# Reading the interface between a minibinder and YbeY

A phenylalanine, flanked on its helix by a glutamate and an arginine, marks the binding site studied here on endoribonuclease YbeY from Acidobacteriota.

Target sequence: MGRRSGRVIALETTLLNRQRKVAIDRTALERFLGRLTRHVPPGTANAWSVCLVSDRRIRQLNREFRCTDRVTDVLSFSGDGEPDPDGNLYLGDVVISASSAKREAGLHGHSLRKELQTLVLHGYLHLLGYDHETDDGCMMRLQRRLQRELIDAGAEQ

Starting 92-residue minibinder: SIRDIFAENDSELMREAYEIVRRMLDRLAERLREGGLTPEEVARLYVEAVDELKAAGLSDRDVRAEVKWAIRMILLHYEPKRKVYAGRGDDD

All structures and effects described are model predictions, untested by experiment. Every replacement is made in the reference, meaning the best binder so far. Residues belong to the binder unless marked as the target's.

## R to K at position 82, D to H at position 91

Do these replacements reduce the predicted hold on the target? No, it is about the same, and the reference stays.

Loop residue R82 bridges to target D93 and hydrogen-bonds to the backbone of target F77 and S78. Lysine trades these contacts for a salt bridge with target D80, so its charge may compensate. Position 91 makes little contact either way.

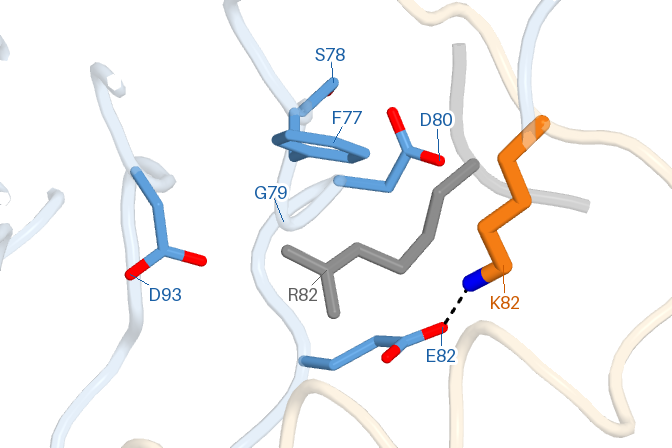
R to K at position 82 near target F77, S78, D80 and D93, with the old side chain gray, the new orange and target residues blue. The close-ups each come from a single predicted structure, whose polar contacts are dashed; the text follows the consensus of the predictions, so the two can differ.

## A to L at position 43, R to E at position 72

Is predicted binding tighter or looser? Much looser, and the design is dropped.

The model cannot place this binder reliably, so explanations are tentative. R72, on helix 4, pairs with target D93 and hydrogen-bonds to target Y90; glutamate would put like charges together. A43 only grazes target P85, but the bulkier leucine could share the blame.

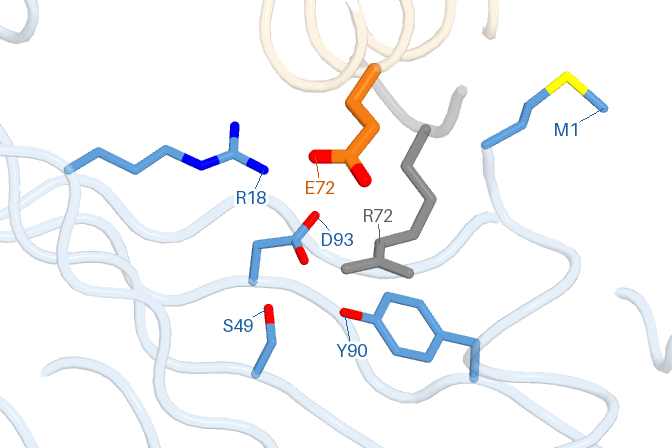
R to E at position 72 near target R18, Y90 and D93.

## Y to R at position 85

True or false: this replacement changes predicted binding very little? True, so the reference stands.

Both loop residues lie against target H126 and D131 and pair their backbone with target S76. Arginine stops packing on that serine but adds a salt bridge with target D131, apparently an even trade.

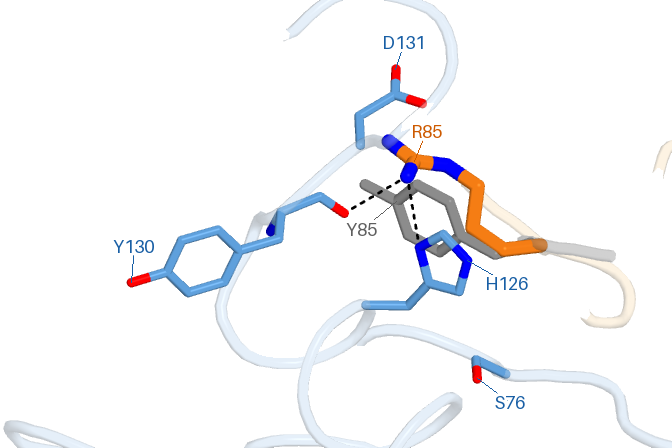
Y to R at position 85 near target S76, H126 and D131.

## S to N at position 11, W to F at position 69

Does this pair strengthen or weaken the modelled complex? It strengthens it, and the design becomes the reference.

On helix 4, W69 covers target L16, R18 and C51. Phenylalanine leaves the arginine and reaches target D93 and V95, suggesting that a smaller ring fits this strand surface better. N11 has no lasting contact, although its contribution cannot be separated.

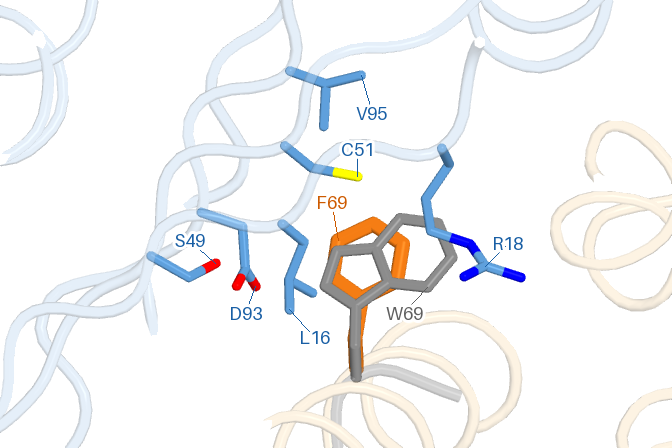
W to F at position 69 near target L16, R18, C51, D93 and V95.

## L to A at position 76, Y to F at position 85

What is the expected binding outcome? Likely improved, and both replacements carry forward.

Alanine on helix 4 still touches target F65 but gives up target F77. F85 keeps the tyrosine's contacts, so the hydroxyl seems dispensable. Elsewhere, E8 and D10 gain backbone hydrogen bonds with target Q19 and N17, which may help.

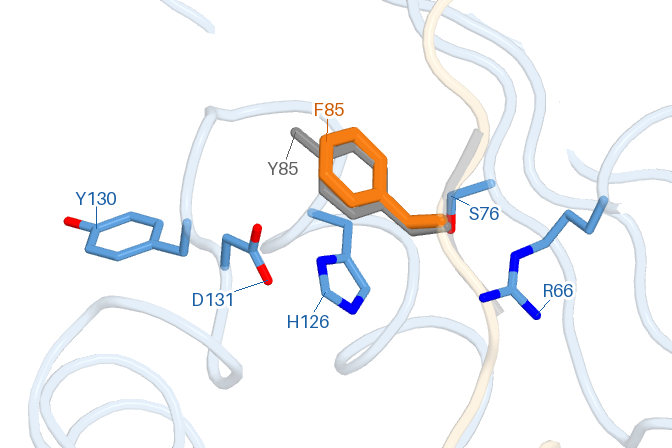
Y to F at position 85 near target S76, H126 and D131.

## D to Q at position 10, D to H at position 90

Do these replacements reduce the predicted hold? Yes, and neither is kept.

Both remove loop charges that face arginines. D10 loses its salt bridge with target R26 and hydrogen bonds with target N17, while D90 loses its bridge with target R66. Either loss could matter.

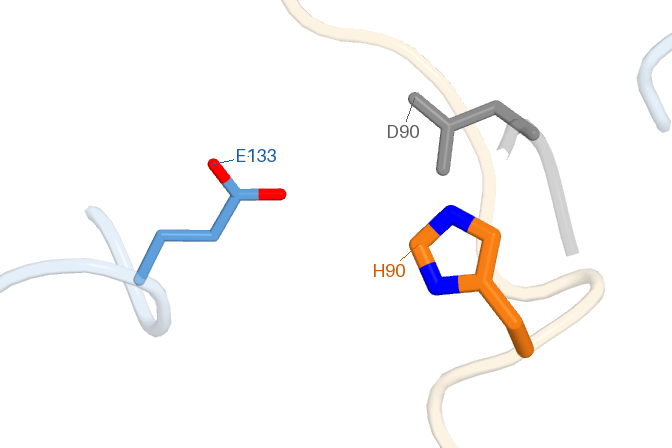
D to H at position 90 near target E133, with the old binder laid onto the new pose.

## E to P at position 12, A to G at position 86

Tighter or looser binding in the model? Tighter, making this design the reference.

Position 12, in helix 2, stays clear of the target. Glycine gives up alanine's packing on target R66 and only brushes its surroundings, while D90 gains a hydrogen bond to target T72. Glycine's flexibility may help the tail settle, though proline could also contribute.

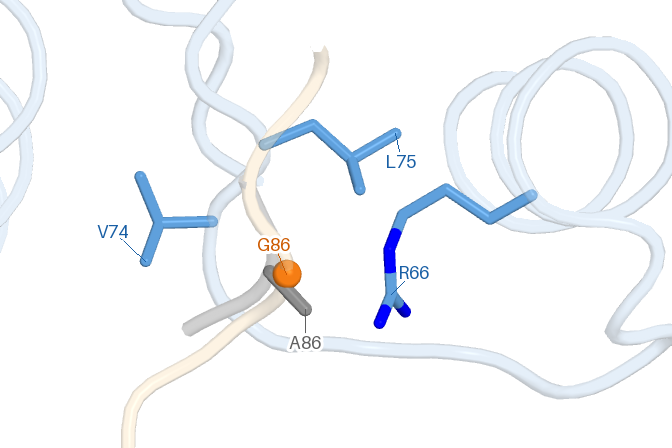
A to G at position 86 near target R66, V74 and L75.

## K to M at position 83, D to E at position 90

True or false: predicted binding barely changes? False; it deteriorates, and the reference stays.

M83 retains the backbone pairing with target S78 but loses another hydrogen bond to it. E90 keeps its charge yet loses target R66 and T72, suggesting that side-chain length matters in this tail.

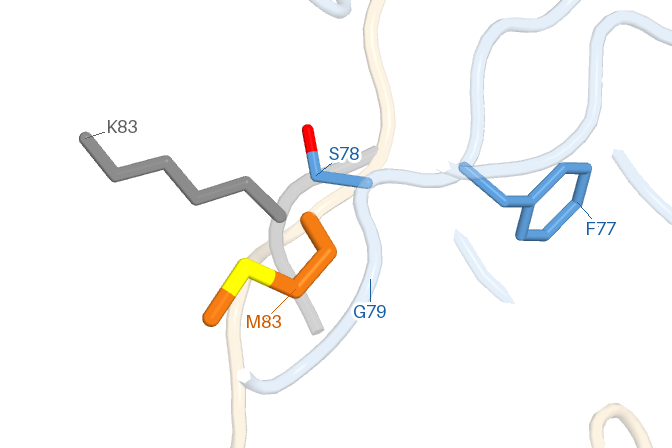
K to M at position 83 near target F77, S78 and G79.

## M to L at position 73

Does this replacement strengthen or weaken the predicted complex? It weakens it, so methionine stays.

Both helix 4 residues pack against target F77, leaving the loss unexplained by their contacts. Methionine's flexible, unbranched chain may fit the ring better.

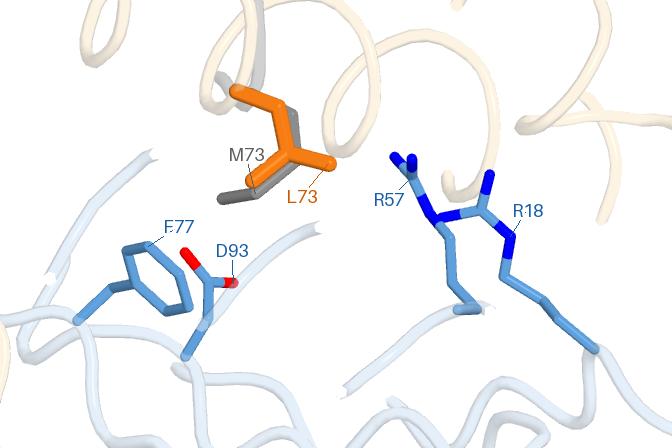
M to L at position 73 near target R18, R57, F77 and D93.

## N to S at position 9, Y to F at position 46

How is binding expected to compare with the reference? Likely impaired, and the design is set aside.

Loop position 9 only skims target N17, R18 and R20 in either form. On helix 3, F46 still packs on target P85 but lacks the hydroxyl that bonds to target D86, a plausible cost.

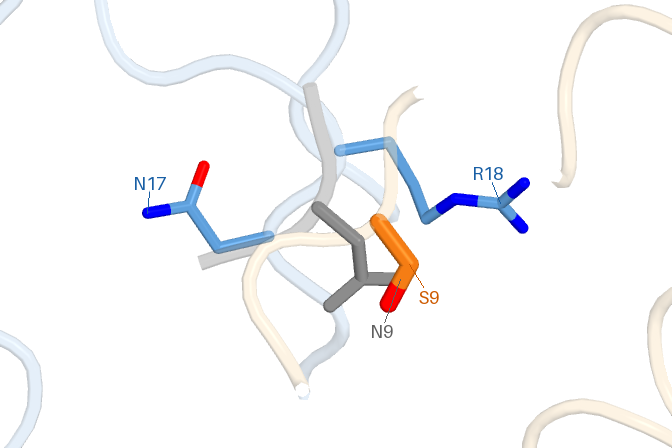
N to S at position 9 near target N17 and R18.

## E to Q at position 8, Y to V at position 46

Is the modelled hold reduced? Yes, greatly, and both replacements are discarded.

Valine appears too short to reach target P85 or D86. Q8 loses its backbone bond with target Q19, and nearby D10 its bonds with target N17. Two separate patches suffer, so the blame cannot be divided.

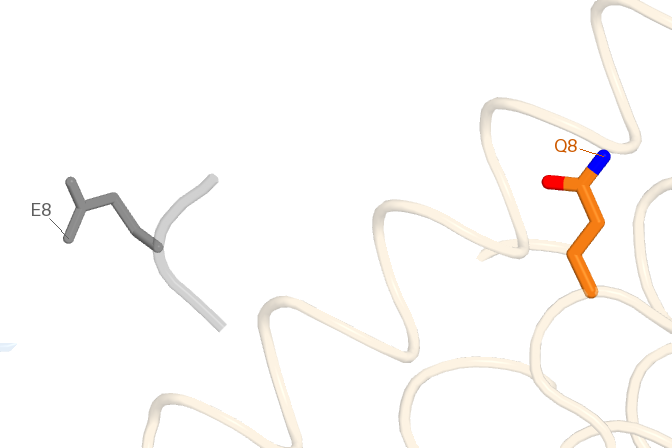
E to Q at position 8, with the old binder laid onto the new pose and no target residue close enough to draw.

## F to L at position 6

Tighter or looser predicted binding? Tighter, and this becomes the reference.

F6, on helix 1, has no stable contact, whereas L6 hydrogen-bonds through its backbone to target R18. I2 now packs on target E64 and F65, and I5 on target Q60, while E8 and D10 lose their earlier backbone pairings. The smaller side chain probably lets the helix reseat.

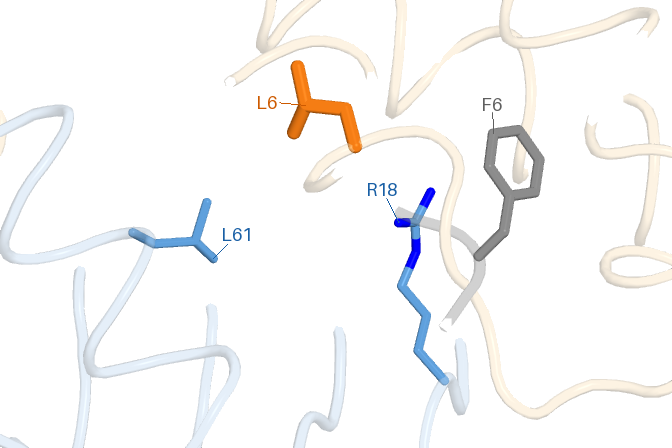
F to L at position 6 near target R18 and L61, with the old binder laid onto the new pose.

## E to R at position 34, V to P at position 84

True or false: expected binding hardly changes? True, and the reference stands.

Position 34, on helix 2, makes no lasting contact. Proline keeps valine's packing on target F65, R66 and F77 and adds a backbone hydrogen bond to that arginine. Neighbouring K83 loses its pairing with target S78, perhaps cancelling the gain.

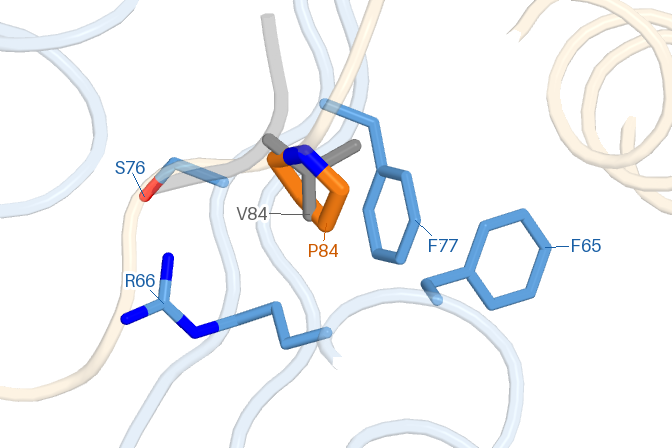
V to P at position 84 near target F65, R66, S76 and F77.

## M to L at position 73, H to W at position 77

Does the pair strengthen or weaken the modelled complex? It weakens it sharply and is dropped.

L73 keeps target F77 but loses target F65, which methionine touches in this reference. Further along helix 4, tryptophan packs where histidine does but lacks its hydrogen bond to target E64. Helix 1 also sheds contacts, possibly through crowding.

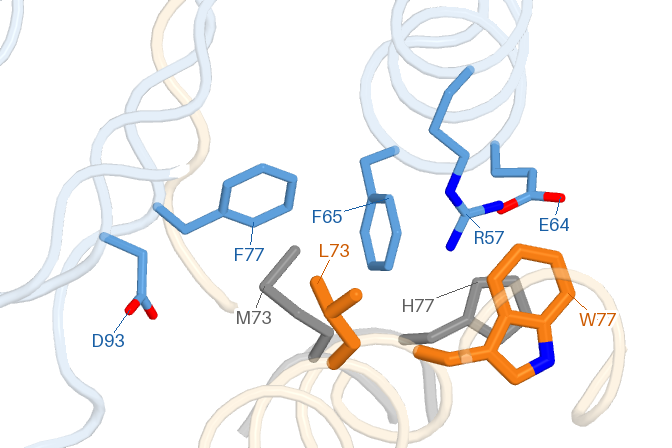
M to L at position 73 and H to W at position 77 near target E64, F65 and F77.

## H to W at position 77, V to P at position 84

What binding outcome is expected? Likely much impaired, so the reference stays.

The hydrogen bond to target E64 disappears again, and D10 stops packing on target R18, Q19 and R20. Since P84 is tolerated in an earlier design, tryptophan is the stronger suspect.

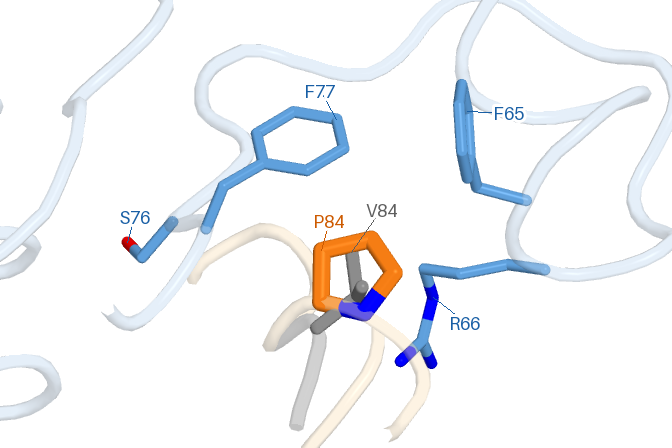
V to P at position 84 beside target F65, R66 and F77.

## M to L at position 73, V to P at position 84

Do these replacements reduce the predicted hold? Yes, severely; neither is kept.

P84 keeps its packing, but L73 and I2 both lose target F65. Leucine is already unfavorable alone, and altering two residues against the same aromatic patch may compound the cost.

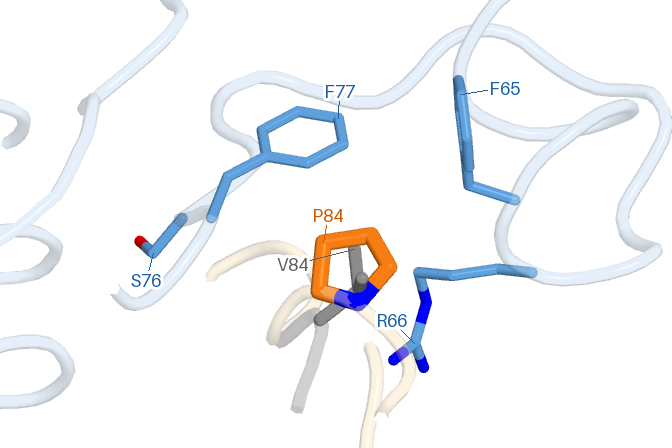
V to P at position 84 with target F65, R66 and F77.

## V to A at position 63, V to P at position 84

Is modelled binding tighter or looser? Looser, leaving the reference unchanged.

Position 63, on helix 4, has no persistent target contact, and P84 behaves as before. D10 loses its packing on target R18 through R20. Alanine might disturb the binder's own packing, but the contacts cannot establish that.

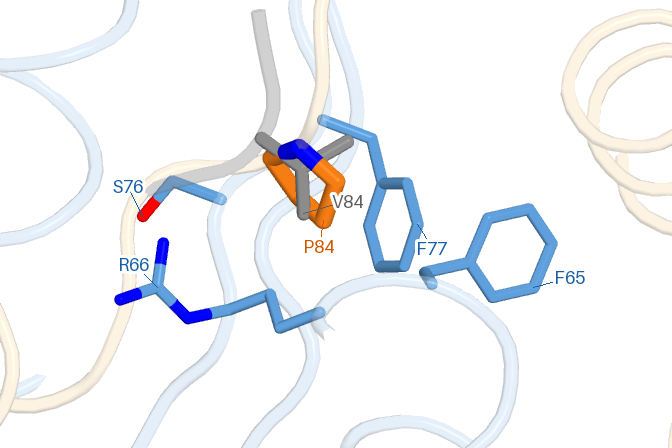
V to P at position 84 alongside target F65, R66 and F77.

## N to I at position 11, E to I at position 79

True or false: predicted binding changes very little? False; it deteriorates greatly, and the design is dropped.

These loop replacements look helpful locally: I11 packs on target R18, and I79 removes a negative charge near target D80. However, I2 and I5 lose contacts with target E64, F65 and Q60, which may outweigh both gains.

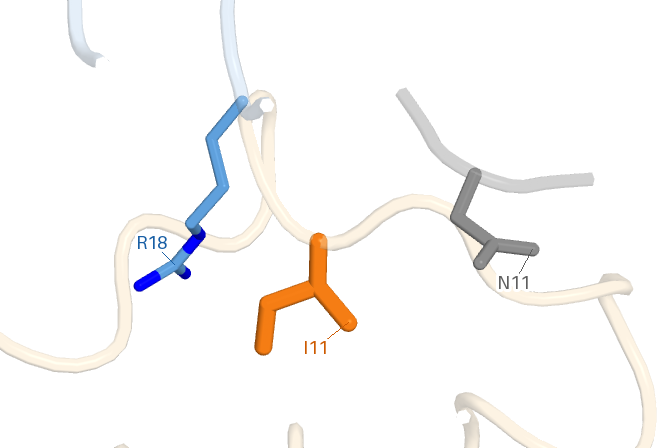
N to I at position 11 near target R18, with the old binder laid onto the new pose.

## What this target wants from a binder

The best design is the reference established by F to L at position 6, also carrying N11, P12, A76, F69, F85 and G86. Its interface is confidently modelled, and its predicted binding is far better than the start's.

Final sequence: SIRDILAENDNPLMREAYEIVRRMLDRLAERLREGGLTPEEVARLYVEAVDELKAAGLSDRDVRAEVKFAIRMILAHYEPKRKVFGGRGDDD

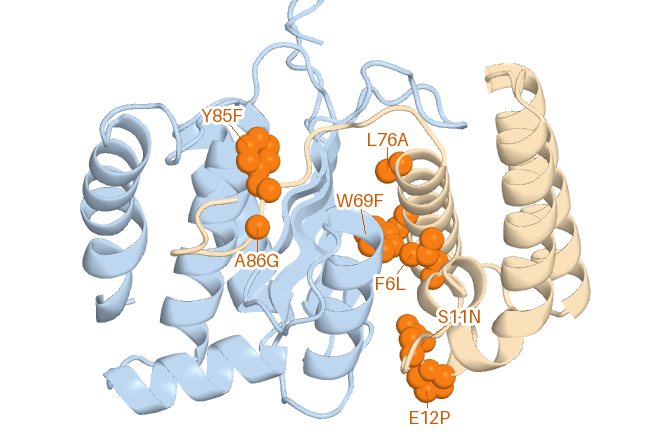
The final complex, with the target pale blue, the binder pale orange and changed side chains as orange spheres.

The predictions favor hydrophobic packing around target F65 and F77, supplied by I2, M73 and V84, with leucine at position 6 apparently helping helix 1 settle. On helix 4, they favor a compact aromatic at 69, arginine at 72 facing target D93, and histidine at 77 bonding to target E64. Tyrosine suits position 46, beside target P85 and D86.

The tail pairs its backbone with target S78, S76 and V74, while R88 bridges to target D73 and E115. Position 85 accepts an aromatic or arginine, and the better-scoring designs retain aspartates at 10 and 90.

The predictions argue most directly against leucine at 73. From paired replacements, they also caution against glutamate at 72, tryptophan at 77, losing the tyrosine at 46, and local gains that unseat helix 1.